The binder covers a patch of strands and connecting loops on a carboxypeptidase regulatory-like domain-containing protein from Nostoc. Isoleucine, leucine and alanine side chains form a nonpolar area there, bordered by lysines, arginines and serines. The binder is a nanobody of 118 residues, numbered sequentially along the chain rather than by an antibody scheme. All structures and binding effects described here are predicted, and none has been measured.

Target sequence: MIPLIRSYTRSGVITDTQGQAIAGARVEAIQLDRGTRRFSVTNGAGVYYLEGLPQGKYALKINGKSAGSMKLEESSEAFQELNLQQPSIP

Starting nanobody: QVQLVESGGGLVQAGGSLRLSCAASGSTSSFDFEGWYRQAPGKERELVAAIDIDDGGQYYADSVKGRFTISRDNAKNTVYLQMNSLKPEDTAVYYCAAMNYERDRRYWGQGTQVTVSS

Structure prediction before any mutation:
Amino acid sequence: MIPLIRSYTRSGVITDTQGQAIAGARVEAIQLDRGTRRFSVTNGAGVYYLEGLPQGKYALKINGKSAGSMKLEESSEAFQELNLQQPSIP
Amino acid sequence: QVQLVESGGGLVQAGGSLRLSCAASGSTSSFDFEGWYRQAPGKERELVAAIDIDDGGQYYADSVKGRFTISRDNAKNTVYLQMNSLKPEDTAVYYCAAMNYERDRRYWGQGTQVTVSS
């Protein structure tokens, strides 16, 4: 029997407070349960791509600033678009 | 070295409130996140709430959103968990935790019992 490894992917566009896509932004997902980290740097269209995410509750950061959260559980889609906005407060 | 000391646990009736405190001693600049986890008998320890020390970003388990509030007093190196509208299923040992994300280190308090009677 092959071990079951649940792996989730989230991808989307990062925008600033004015709705403009941000290239070169560092997007992090930090699993608060177990400390797993993944990051992605947005491309020229502002697109990030985070894969290899195990189940858990995640803090999301854009360029080191808190930008929301997500929960990945067994019922979650394996791939889902997630667009995020950079927080306006420094 | 870091010590975390929890207080504020106890017995409370359903619908009641409690405020947990976690005083940290040692270097406060060594933490990225602080939070509260809980463990009920026969269950795995689960995240309740966390706060990013640098920007104050707050994170909650779905089961406690709207009822619990995490906050931090930076001058006192103390994190708080205000627990309102308590339910019997909130009964657990509550642990304070601090994480130094850069050095992949976690620190745990000894835990404080919260018991919610119906």

At the start, the binder's Phe33, in CDR1, rests on the target's Ile30, Leu32, Ala59 and Lys61. In CDR2, Asp52 forms a salt bridge with target Lys61, Asp55 hydrogen-bonds to target Ser66, and Tyr59 lies over target Leu32. In CDR3, Tyr101 meets target Ile30 and Arg106 meets target Arg34. Each design below alters the binder of the best design so far and is ranked against it.

The first design changes tyrosine 59 to glutamine and methionine 99 to histidine, and it ranks far worse. The tyrosine covers the target's Leu32, Ala59 and Ser69 and hydrogen-bonds to its Ser66, while the methionine, in CDR3, has no lasting contact. The variant cannot be placed reliably on the target. Losing the ring may matter, but the histidine could equally be responsible.

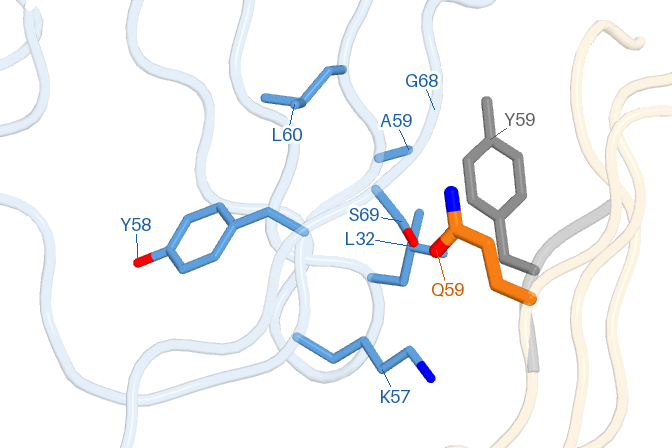
Tyrosine 59 to glutamine near target Leu32, Ala59 and Ser69, with the old side chain gray, the new one orange and target residues blue. In every panel, a dashed line is a polar contact in that particular model; the text follows the consensus of the predictions, so the two can differ.

Changing arginine 106 to phenylalanine leaves the ranking about level. The arginine hydrogen-bonds to the backbone of target Asp33 and leans on Arg34, whereas the ring lies against target Gly35. Glycine leaves its backbone open to a flat side chain, so this packing may offset the lost bond. The starting design stays in place.

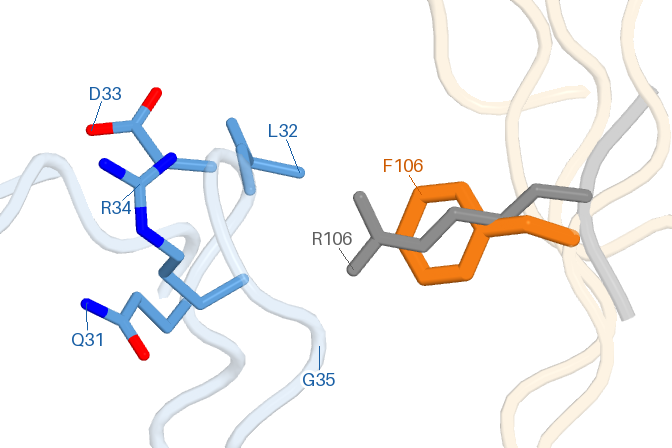
Arginine 106 to phenylalanine beside target Asp33, Arg34 and Gly35.

With aspartate 52 to arginine and tyrosine 101 to arginine, the design ranks far worse. The changes remove the partner of target Lys61 and the ring on target Ile30, and no dependable complex emerges. Both add positive charge opposite a surface already rich in it, so repulsion is a plausible cause.

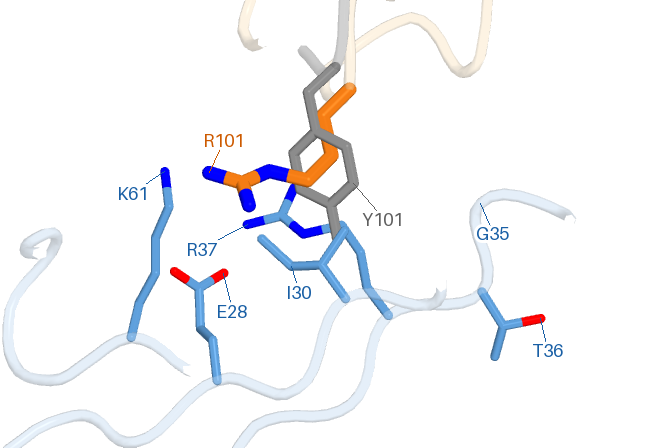
Tyrosine 101 to arginine, laid onto the earlier pose, near target Ile30, Arg37 and Lys61.

Phenylalanine 33 to tyrosine, together with tyrosine 59 to glutamate, ranks about the same and is not kept. The new tyrosine holds the target's Leu32 and Lys61 but lets go of Ile30 and Ala59. The glutamate still reaches target Leu32 and Ala59, though neither serine. Elsewhere, binder Leu47 leaves target Lys57, and binder Tyr101 gains a hydrogen bond to the backbone of target Leu32, perhaps in compensation. A ring at position 59 is evidently dispensable in this pairing.

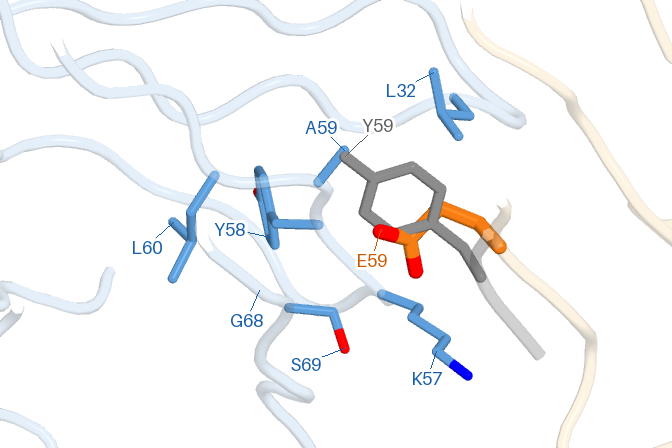
Tyrosine 59 to glutamate near target Leu32, Ala59 and Ser69.

A design combining phenylalanine 33 to glycine with aspartate 52 to glutamine ranks far worse. Its position on the target is uncertain. Glycine has nothing to lay over the target's Ile30 and Leu32, and glutamine has no charge to offer its Lys61, so either loss could be decisive.

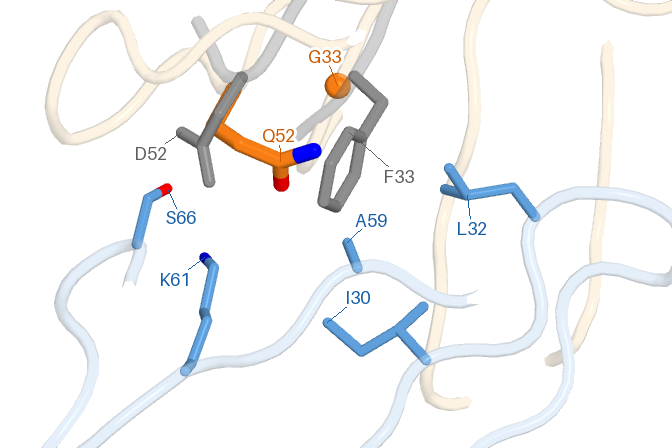
Phenylalanine 33 to glycine and aspartate 52 to glutamine near target Ile30, Leu32 and Lys61.

Tyrosine 101 to leucine and arginine 106 to phenylalanine together rank better, and both are carried forward. Leucine keeps the contact with target Ile30, aliphatic against aliphatic. The phenylalanine gives up the backbone hydrogen bond but covers target Arg34 and Gly35, and binder Met99 now reaches target Leu32. Since the phenylalanine alone made little difference, the gain probably comes from the leucine or from the way the two fit together.

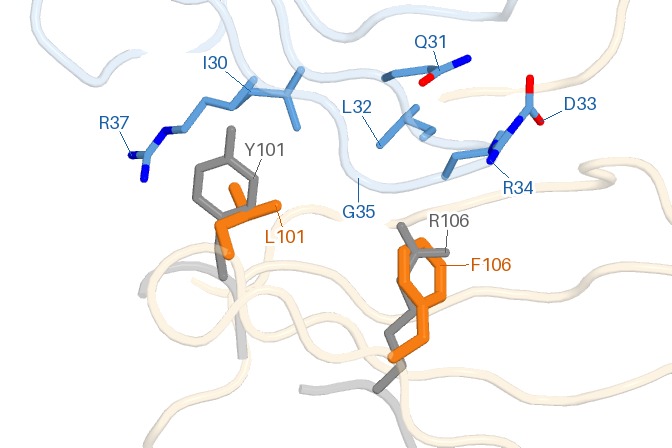
Tyrosine 101 to leucine and arginine 106 to phenylalanine near target Ile30, Arg34 and Gly35.

The next design, methionine 99 to glutamine with phenylalanine 106 to glutamate, ranks far worse. Polar groups replace the nonpolar ones on the target's Leu32, Arg34 and Gly35, and no trustworthy arrangement is found. Glutamate might seem a natural partner for Arg34, but any such attraction fails to rescue this pair.

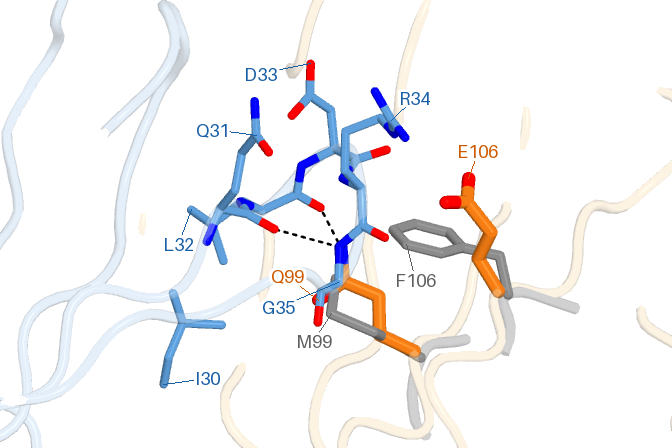
Methionine 99 to glutamine and phenylalanine 106 to glutamate near target Leu32, Arg34 and Gly35.

On its own, phenylalanine 106 to asparagine ranks worse. Where the ring spans the target's Arg34 and Gly35, the short amide only grazes Arg34. Given that arginine and phenylalanine were interchangeable in the starting design, reach and packing surface seem to matter more here than aromatic character itself.

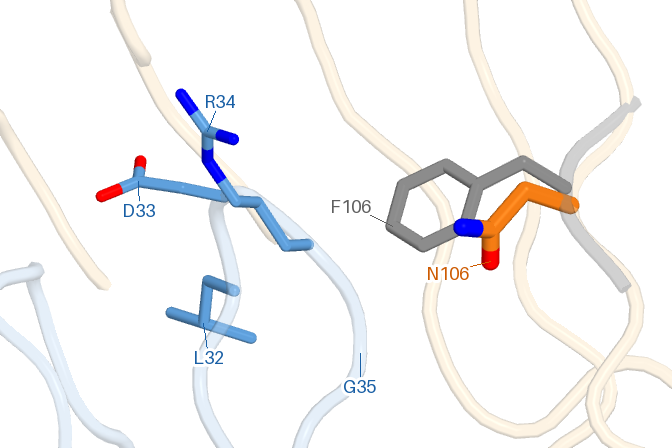
Phenylalanine 106 to asparagine beside target Arg34 and Gly35.

Pairing alanine 50 to phenylalanine with phenylalanine 106 to aspartate gives a design that ranks far worse. The alanine, in CDR2, just brushes target Leu32, and a ring may not fit in its place. Aspartate, as short as asparagine, probably gives up the packing on target Arg34 and Gly35. No reliable model of the complex shows which matters more.

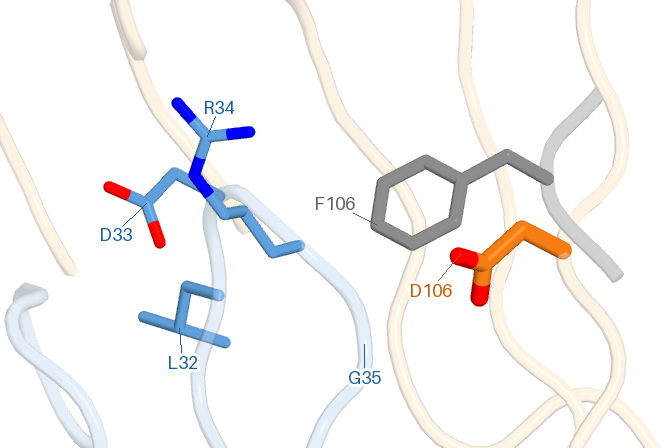
Phenylalanine 106 to aspartate near target Asp33, Arg34 and Gly35.

When aspartate 52 to serine accompanies tyrosine 59 to proline, the design ranks worse. The salt bridge to target Lys61 becomes a hydrogen bond, and proline touches target Leu32 without the tyrosine's reach to Ala59, Ser66 and Ser69. Binder Lys65 is no longer close to the like charge of target Lys57, but that relief apparently cannot pay for the thinner interface.

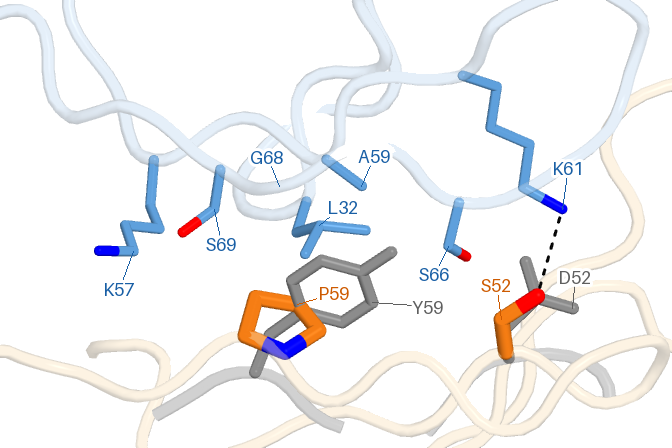
Aspartate 52 to serine and tyrosine 59 to proline near target Leu32, Ala59 and Lys61.

Aspartate 55 to glycine with tyrosine 59 to glutamate ranks far worse. Both original residues hydrogen-bond to target Ser66, the aspartate to its backbone as well as its side chain, and the variant finds no settled position. Glutamate 59 was tolerated earlier, so suspicion falls on the glycine, although the surrounding sequence differs.

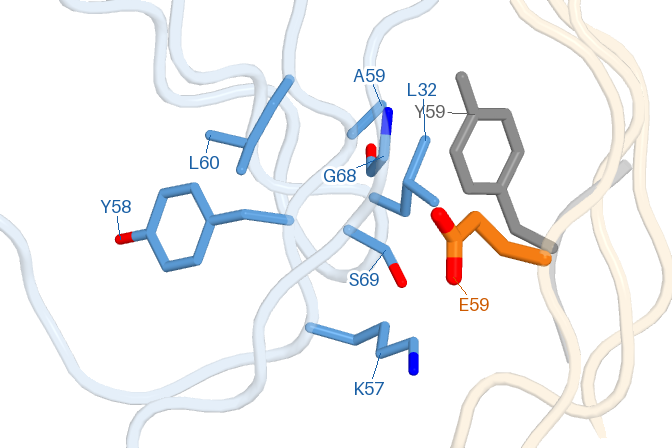
Tyrosine 59 to glutamate, laid onto the earlier pose, near target Leu32, Ala59 and Ser69.

The design carrying phenylalanine 33 to threonine and glycine 57 to proline ranks far worse. How it would sit on the target is unclear. Threonine is probably too small to replace the ring over the target's Ile30 and Leu32, and proline may distort CDR2 where the glycine skims target Ser66.

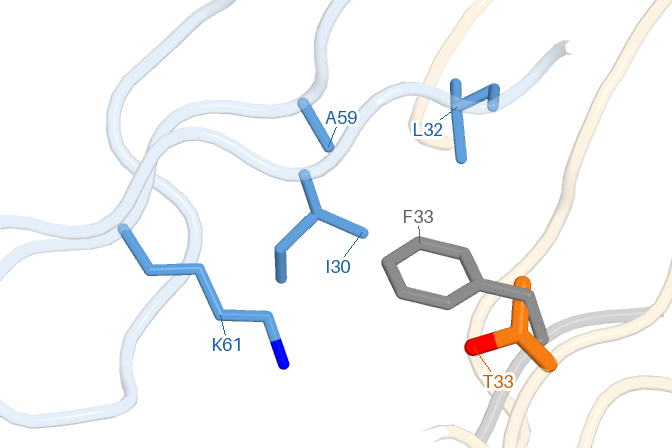
Phenylalanine 33 to threonine, laid onto the earlier pose, near target Ile30, Leu32, Ala59 and Lys61.

Changing glycine 57 to alanine ranks far better and yields the new best design so far. The contacts do not explain this: alanine touches target Ser66 as lightly as glycine does, and binder Tyr59 even loses its hydrogen bond to that serine. One possibility is that the methyl group steadies CDR2 in a suitable shape without restricting the backbone as severely as proline.

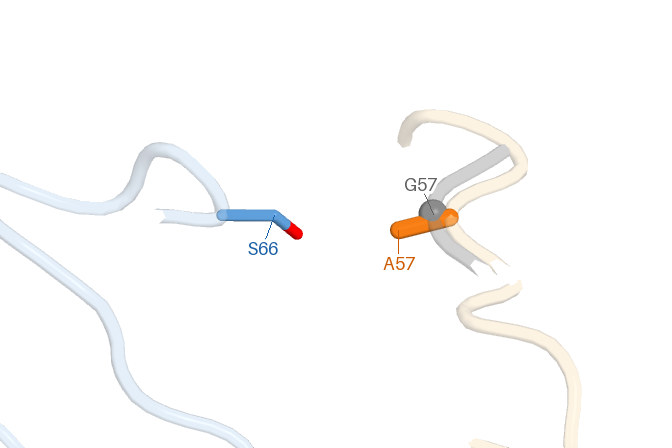
Glycine 57 to alanine beside target Ser66.

With aspartate 52 to tyrosine and phenylalanine 106 to isoleucine, the design ranks far worse. The salt bridge to target Lys61 and the flat ring on target Arg34 and Gly35 go together, and the complex is no longer modelled with confidence. Tyrosine may be too bulky, or branched isoleucine may sit poorly against the loop.

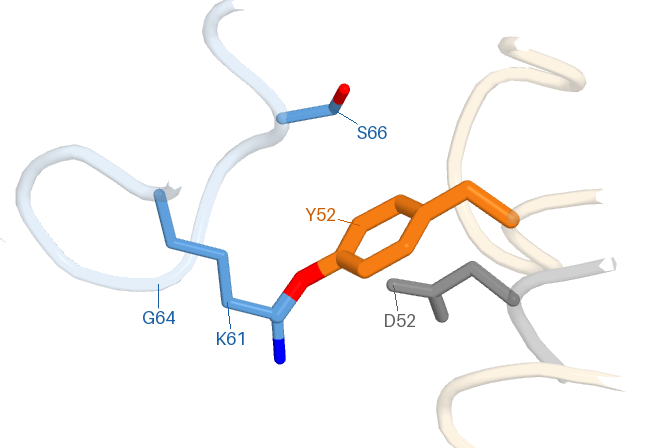
Aspartate 52 to tyrosine near target Lys61, Gly64 and Ser66.

Alanine 57 to valine makes no appreciable difference to the ranking, and alanine is retained. Valine presses more fully on target Ser66, but binder Asp55 loses its hydrogen bond to that residue's backbone. The two effects may cancel.

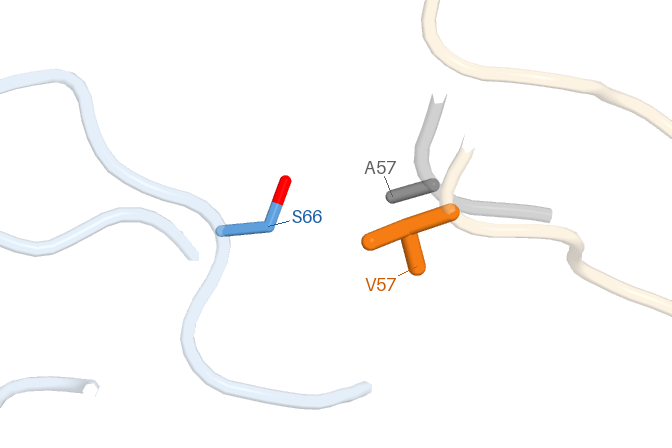
Alanine 57 to valine beside target Ser66.

A design with phenylalanine 33 to methionine and aspartate 55 to leucine ranks far worse. It has no convincing placement on the target. Methionine is nonpolar but may not fill the ring's place over target Ile30, Leu32 and Ala59, and the leucine side chain cannot hydrogen-bond to target Ser66.

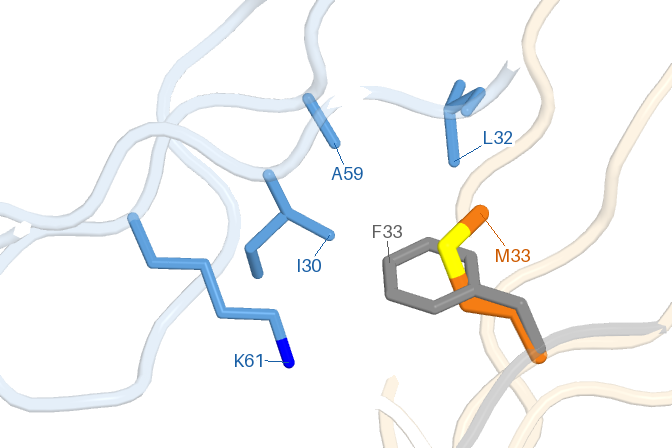
Phenylalanine 33 to methionine, laid onto the earlier pose, near target Ile30, Leu32 and Ala59.

Aspartate 55 to glycine, this time with leucine 101 to methionine, ranks far worse. Glycine loses the hydrogen bonds to target Ser66 and makes no lasting contact in their place. The leucine by now touches target Ile30 and Arg37, but methionine keeps only Arg37, and binder Met99 leaves target Leu32. Both CDR2 and CDR3 appear to loosen their hold.

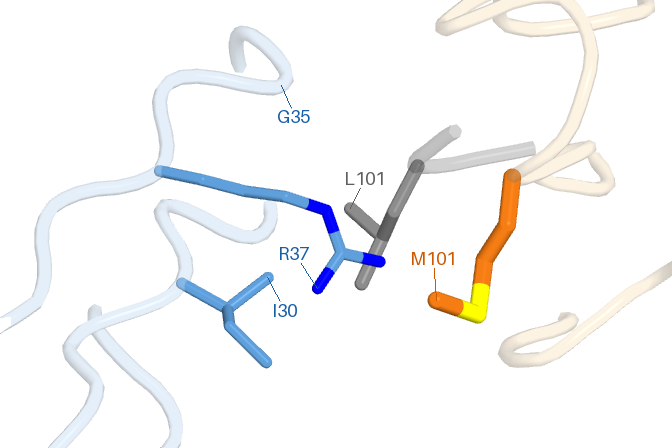
Leucine 101 to methionine near target Ile30, Gly35 and Arg37.

Combining aspartate 55 to tryptophan with tyrosine 59 to asparagine also ranks far worse. Tryptophan spreads over the target's Lys65, Ser66 and Pro90 without the aspartate's hydrogen bonds. Asparagine keeps target Leu32 and meets Lys57 but loses Ala59 and Ser69, while binder Met99 comes away from target Gly35. Added bulk at the edge seems a poor exchange for these contacts.

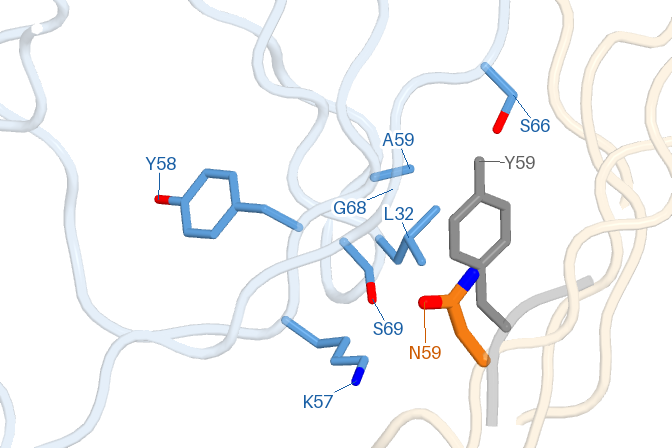
Tyrosine 59 to asparagine near target Leu32, Lys57, Ala59 and Ser69.

Serine 30 to glycine together with aspartate 52 to methionine ranks better, and both changes are kept. Binder position 30, in CDR1, makes no persistent contact before or after. Methionine lies against the target's Ile30 and Lys61, while binder Asp54 takes over the salt bridge, so packing appears to be added with the lysine still paired. Binder Phe33 trades target Ala59 for Gly35, Tyr37 gains contact with target Asp33, and Met99 leaves target Leu32. The glycine may also contribute through loop shape, as neither change is tested alone.

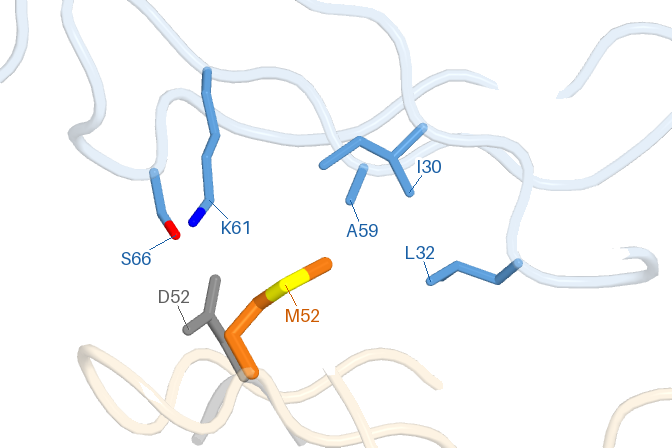
Aspartate 52 to methionine near target Ile30, Leu32 and Lys61.

This design is the best overall, ranking far better than the start with a confidently predicted interface. It carries serine 30 to glycine, aspartate 52 to methionine, glycine 57 to alanine, tyrosine 101 to leucine and arginine 106 to phenylalanine.

Final nanobody: QVQLVESGGGLVQAGGSLRLSCAASGSTSGFDFEGWYRQAPGKERELVAAIMIDDGAQYYADSVKGRFTISRDNAKNTVYLQMNSLKPEDTAVYYCAAMNLERDRFYWGQGTQVTVSS

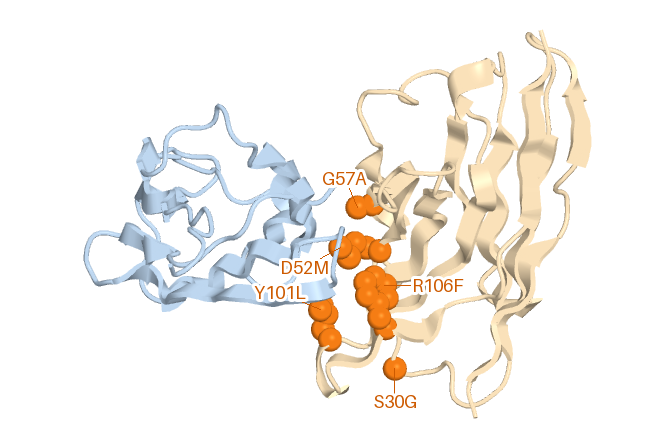
The final complex, with the target pale blue, the binder pale orange and the side chains that differ from the start as orange spheres.

The predictions favor a binder that encloses the target's Ile30 and Leu32 in nonpolar side chains. Phe33 covers both, Met52 and Leu101 meet Ile30, and Leu47, Ala50 and Tyr59 surround Leu32, whose backbone hydrogen-bonds to binder Tyr37. Binder position 33 appears to need an aromatic ring, while position 59 is less strict. Position 106 suits a large side chain able to lie along the target's Arg34 loop, and position 57 does well with alanine or valine.

Around this core, the predictions favor acidic partners for the target's lysines, with binder Asp54 on Lys61 and Asp62 on Lys71, and an aspartate at binder position 55 bonded to target Ser66. Every design lacking that aspartate ranks far worse, though always with a second change. A short polar residue at binder position 106 is best avoided. So too, on the weaker evidence of paired changes, are small residues at 33, rings at 50 or 52, proline at 57, and added positive charge facing this basic surface.